# Mutating a minibinder against bleomycin resistance protein

The target is bacterial bleomycin resistance protein.

Target sequence: MERVVPVLQIDDYQQACDFYVKGLGFSIEFEHRHEPGFPVFLGIRKGDLYFHLSEHGKGHVGTEVYVFVDDIQAWYERCQANGIATETPPEPKPWGNTDMPLKDPFRNLLRFSQTGTHEGQNTPNKDA

Starting binder: MVEILEIKEEDGVLYVRYRYRGKKYELRVFLTPEILAEGRSIEEIIQYYLQIFVAAEEYYRENQ

In silico complex, binder last:
């Protein structure tokens, strides 16, 4: 099956686990490092969502990704329950999606989006 | 070219220690229900990840 796995830069393994695993509910699939004390590279998964997290690379500026989800309200409720502050609550957009941007502790922006939650404005084609 | 130093499974985690081009590495694979449902044997899982990290080492060697 074809898929894309974004690589997000992280600064700290434990903070990444606290955010992505404990907070967002991802599971770790693998961890790889040269020797103890060296930067880690890990893969995380939640359903069909896959990320690689890399502790390598100084001076990274962060990455923005869209994360299309089936139930953005459930994602928001998980964030609230675990003390994760989203940039906004789920917000309806003029093109028919509901979006919720979320920053991790490492300058990465996860823009959660649920498509087709309402009819788009001035958009006669409904194939979204 | 890849030298396996140790493979063990403990509490649902597969630990693989290996050497490649003089450097030692630790790979941990968490055998989650999702991974197990994919139907790959342990050997296939190990080779899959080793292939990825060996390729990454070859491709980005000067940047590591």
């Amino acid at each position: 099956m074809e898929r894309v796995v974004p690589v997000l830069q992280i600064d700290d393994y434990q903070q990444a686990c606290d955010f992505y695993v404990k907070g967002l509910g991802f599971s770790i699939e693998f961890e790889h490092r040269h020797e103890p004390g060296f930067p880690v590279f890990l893969g995380i998964r939640k359903g069909d969502l896959y990320f690689h997290l890399s502790e390598h690379g100084k001076g990274h500026v962060g990455t923005e990704v869209y994360v299309f989800v089936d139930d953005i309200q459930a994602w928001y409720e998980r964030c609230q329950a675990n003390g994760i502050a989203t940039e906004t609550p789920p917000e309806p957009k003029p093109w028919g999606n509901t979006d919720m941007p979320l920053k991790d502790p490492f300058r990465n922006l996860l823009r959660f989006s649920q498509t087709g939650t309402h009819e788009g404005q001035n958009t006669p084609n409904k194939d979204a | 070219m890849v030298e396996i130093l140790e493979i063990k499974e403990e509490d649902g985690v597969l630990y693989v220690r290996y050497r490649y081009r003089g450097k030692k590495y630790e790979l941990r694979v968490f055998l989650t229900p999702e991974i197990l449902a994919e139907g790959r044997s342990i050997e296939e899982i190990i080779q899959y990840y080793l292939q990825i990290f060996v390729a990454a080492e070859e491709y980005y060697r000067e940047n590591q």

All structures and binding effects here are model predictions, so experiments could tell a different story.

## Candidate 1

With K23->E + F53->A, predicted binding is improved over the starting binder. E23 adds a hydrogen bond to target H34. In helix 2, A53 keeps only target H32 of phenylalanine's three partners, but binder L27, F30 and I52 now reach target F30. Removing bulk may let these neighbors settle closer. This becomes the current lead.

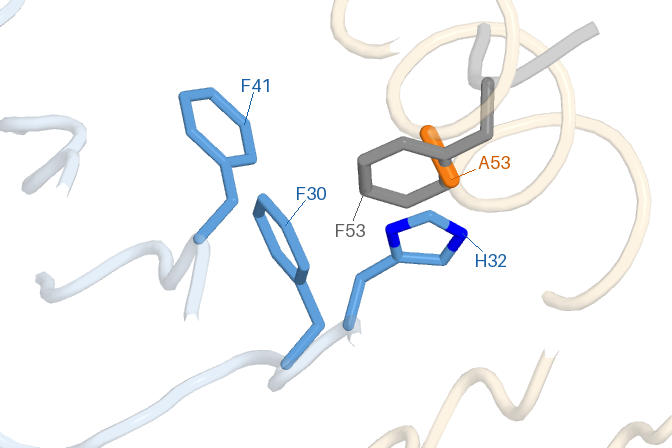
F53->A beside target F30, H32 and F41, with the old side chain gray, the new one orange and target residues blue. Only one of the repeated predictions is pictured each time, with dashes for its possible hydrogen bonds; a bond that most other predictions lack is treated as absent in the text.

## Candidate 2

K24->I + R28->Q + A53->F is predicted to diminish binding sharply. Binder position 24 loses its backbone hydrogen bond to target H34, and neutral Q28 gives up the salt bridge to target E31. F53 regains its contacts while binder L27 and I52 lose target F30, consistent with crowding.

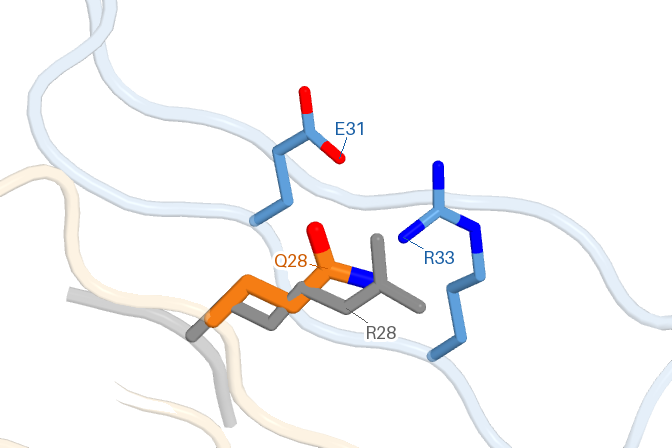
R28->Q near target E31 and R33.

## Candidate 3

Y18->F + E23->Q + Y49->F gives a better predicted binder. The mutated residues lose hydrogen bonds to target H32, H34 and E29, respectively, yet still rest against them. Meanwhile, binder E57 gains a hydrogen bond to target H32, and binder E34 one to the target G47 backbone. The lost bonds appear dispensable, and all three mutations carry forward.

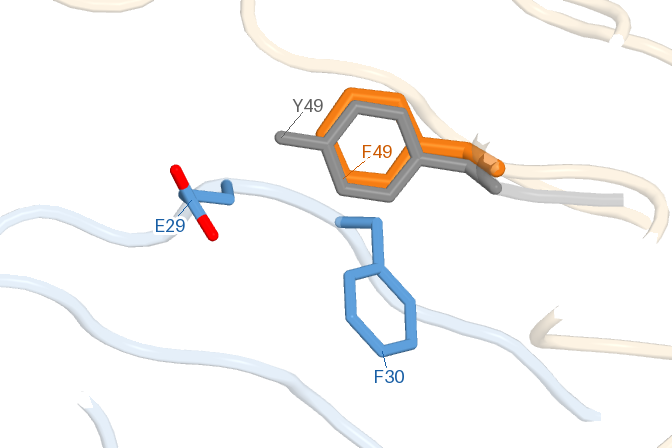
Y49->F next to target E29 and F30.

## Candidate 4

For R28->E + E34->Y, the predicted effect is negative. On strand 3, E28 replaces a salt bridge to target E31 with a like-charge pairing. On helix 1, Y34 hydrogen-bonds to target R45, but the salt bridges to that arginine from binder positions 34 and 38 disappear. Either set of changes could be responsible.

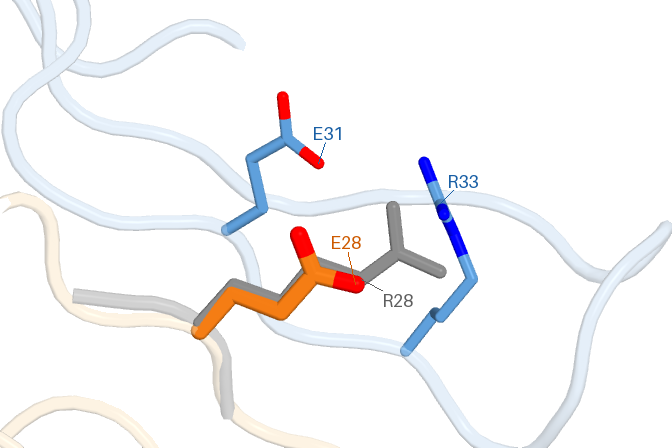
R28->E alongside target E31 and R33.

## Candidate 5

Q23->A + A53->L is a far poorer predicted binder. The model cannot place it reliably, so there are no new contacts to read. Alanine may be too short to cover target H34, or leucine too large beside target H32.

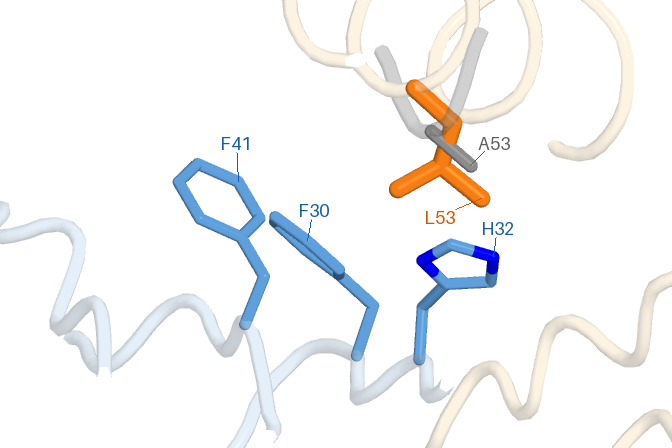
A53->L with target F30, H32 and F41.

## Candidate 6

Predicted binding is essentially unchanged by F18->H + Y48->V. H18 keeps a ring against target H32 and hydrogen-bonds to it, while binder E57 loses its own bond there, possibly an even trade. Neither residue at binder position 48 consistently touches the target. The current lead stays.

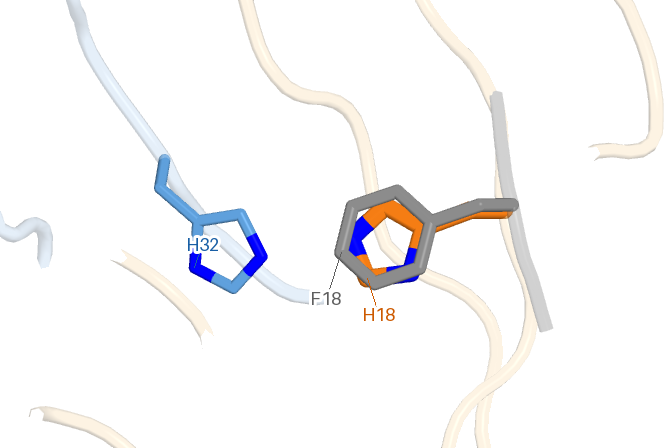
F18->H beside target H32.

## Candidate 7

Y25->H + E38->L is predicted to bind more weakly. H25 still lies against target H32 and H34 and adds a hydrogen bond to H32, but binder E57 loses that histidine. Uncharged L38 cannot keep the salt bridge to target R45, another plausible cost.

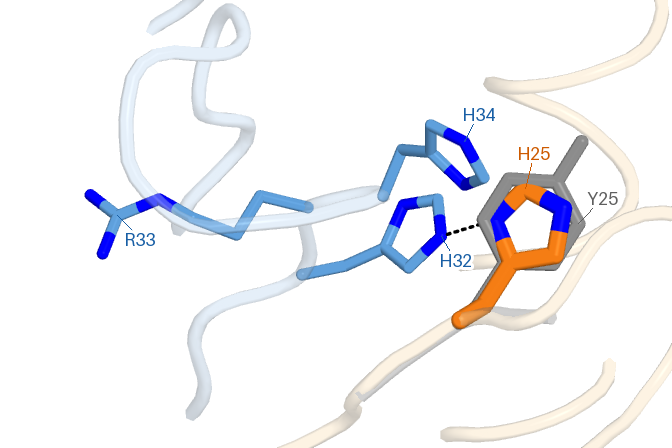
Y25->H near target H32, R33 and H34.

## Candidate 8

With F18->S + A56->G, predicted binding is greatly reduced. S18 no longer reaches target H32, and G56 only grazes target F41, which alanine's methyl group had covered. Both mutations remove nonpolar surface, and glycine may also destabilize helix 2.

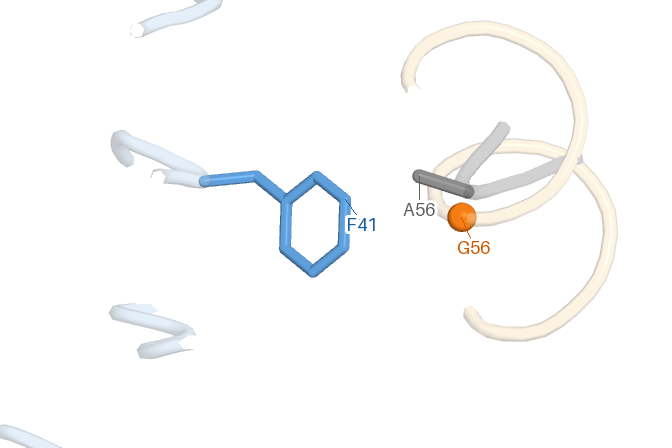
A56->G opposite target F41.

## Candidate 9

E26->L + R28->E is predicted to boost binding. Both positions keep their backbone hydrogen bonds to the target strand. R28 had paired with target E31 while sitting near like-charged R33; E28 does the reverse, forming a salt bridge with R33.

Candidate 4 contained E28 without that bridge, so context seems to matter. Replacing E26 may remove a competing negative charge, and leucine suits a strand. The pair joins the current lead.

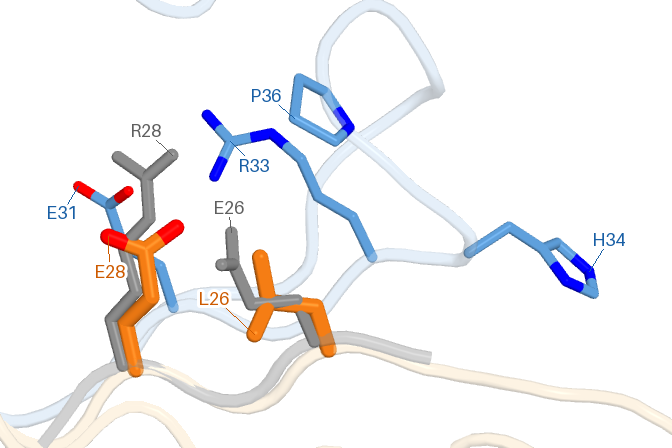
R28->E + E26->L with target E31, R33, H34 and P36.

## Candidate 10

The predicted effect of E34->K + E57->F is strongly negative, and no dependable binding arrangement emerges. Binder E34 only skims target R45 in the current lead, but lysine would put a positive charge near it. F57 cannot reproduce glutamate's hydrogen bond to target H32.

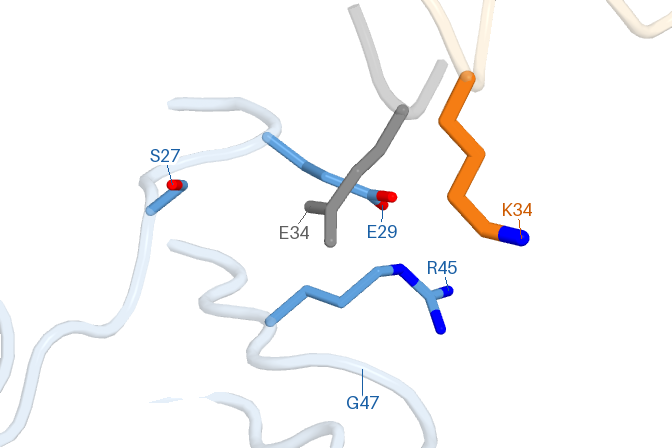
E34->K near target S27, E29, R45 and G47.

## Candidate 11

Q23->N + Y25->L + V29->L is predicted to bind much more weakly. The shorter N23 hardly reaches target H34, though L25 retains both target histidines and binder position 29 remains marginal. Binder F18 loses target H32, while L26 loses its backbone bond and E28 its salt bridge to target R33. This suggests that strand 3 shifts.

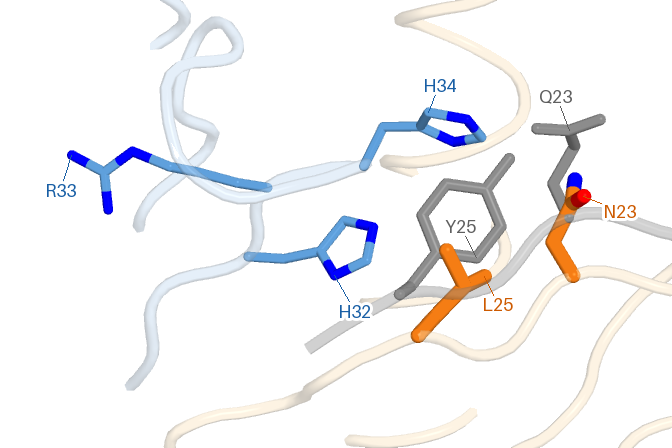
Y25->L + Q23->N beside target H32, R33 and H34.

## Candidate 12

F18->Y + E28->R restores two starting residues, and predicted binding is sharply reduced. Y18 hydrogen-bonds to target H32 as binder E57 loses that bond. R28 trades the salt bridge with target R33 for one with E31. R33 may be the more useful partner here, although neither mutation is tested alone.

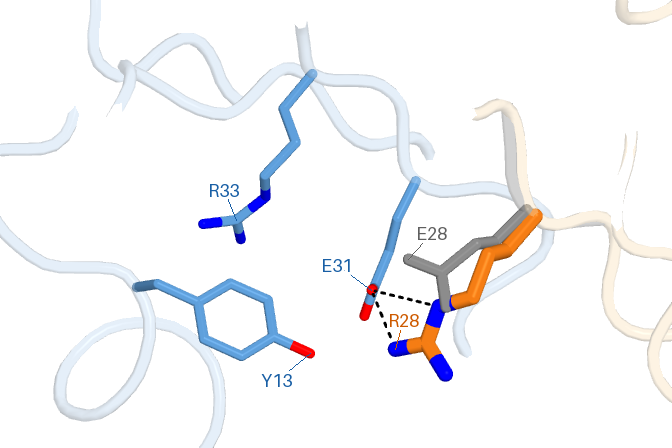
E28->R among target Y13, E31 and R33.

## Candidate 13

I52->V + E57->A yields a poorer predicted binder. V52 still meets target F30 but no longer reaches target H52, and A57 gives up the hydrogen bond and most contact with target H32. Binder E34 recovers contacts with target R45 and G47, apparently too little to compensate.

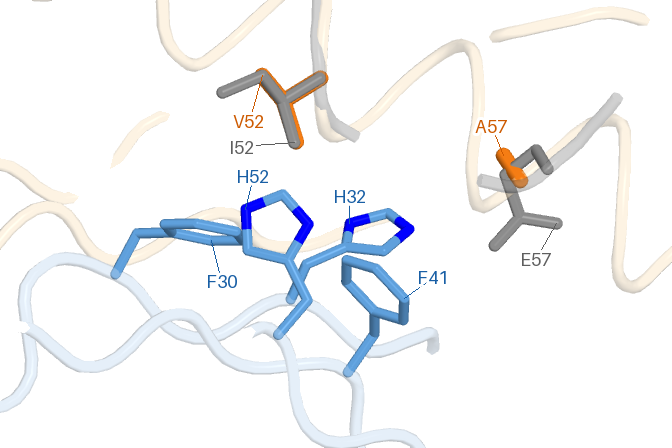
I52->V + E57->A facing target F30, H32, F41 and H52.

## Candidate 14

E34->L + A53->N is predicted to diminish binding severely, leaving the binder's placement uncertain. L34 removes a negative charge near target R45, while N53 brings a larger, polar group toward an aromatic patch. Every candidate that enlarges binder A53 fares badly, though always alongside other mutations.

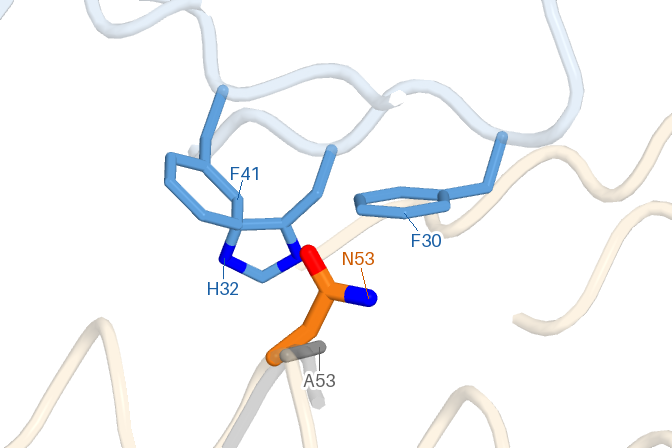
A53->N by target F30, H32 and F41.

## Candidate 15

Q23->S + F49->Y is a much poorer predicted binder, with no trustworthy model of the complex. Serine may fall short of target H34. Tyrosine returns a hydroxyl near target E29 and F30, but earlier leads accommodated it, so suspicion leans toward the shortened binder position 23.

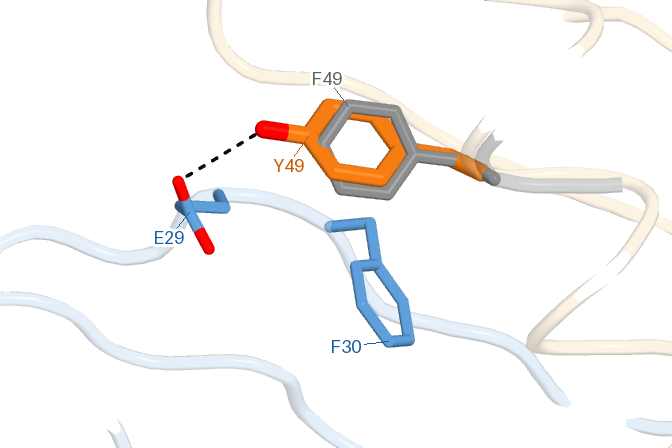
F49->Y against target E29 and F30.

## Candidate 16

With L26->E + I35->T, predicted binding is heavily reduced. E26 loses the backbone bond to target R33, and binder E28 loses its salt bridge there, echoing candidate 4's unpaired E28. The smaller, polar T35 also gives up most of isoleucine's contact with target E29.

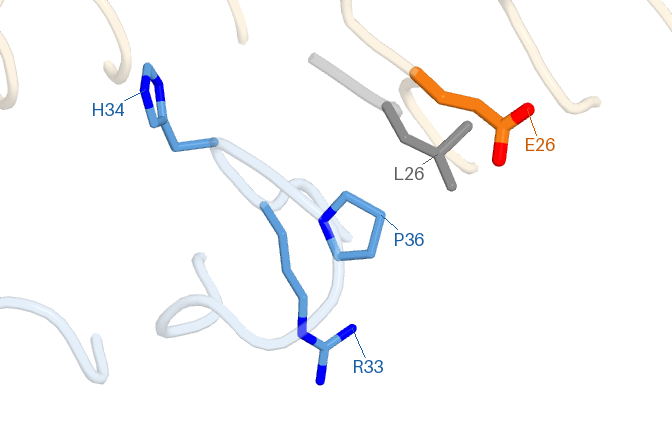
L26->E near target R33, H34 and P36.

## The final design

Candidate 9 is the best overall and a far better predicted binder than the start, with a confidently modelled interface. It carries Y18->F + K23->Q + E26->L + R28->E + Y49->F + F53->A.

Final binder: MVEILEIKEEDGVLYVRFRYRGQKYLLEVFLTPEILAEGRSIEEIIQYFLQIAVAAEEYYRENQ

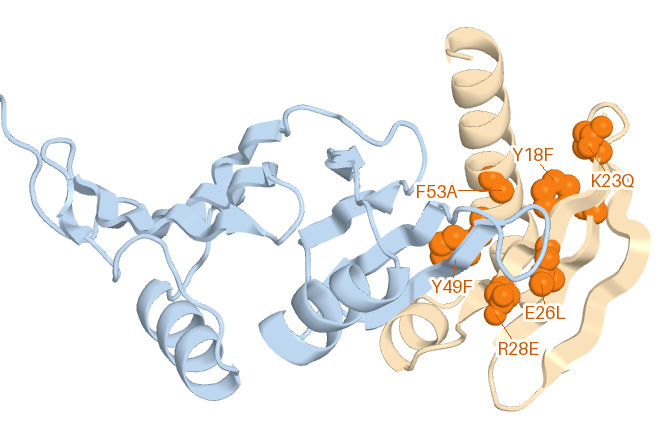
The final complex, with the target pale blue, the binder pale orange and side chains that differ from the start as orange spheres.

## What this target wants

The predictions favor a binder strand whose backbone pairs with the target's: binder K24, L26, E28 and F30 bond to target H34, R33, E31 and E29, respectively. Leucine at 26 together with glutamate at 28 supports a salt bridge to target R33.

Around target H32 and H34, they favor rings at binder positions 18 and 25, a long polar side chain at 23 and a hydrogen-bonding glutamate at 57. Target F30 takes hydrophobic cover from binder L27, F30, F49 and I52, while small alanines at 53 and 56 fit against target H32 and F41. Binder I35 rests on target E29, E38 pairs with target R45, and Y60 hydrogen-bonds to target S54.

The changes to avoid are enlarging binder position 53, shortening 23, stripping nonpolar surface from 18 and 56, placing glutamate at both 26 and 28, and removing the acids near target R45. Because every candidate combines mutations, these single-position preferences remain inferences.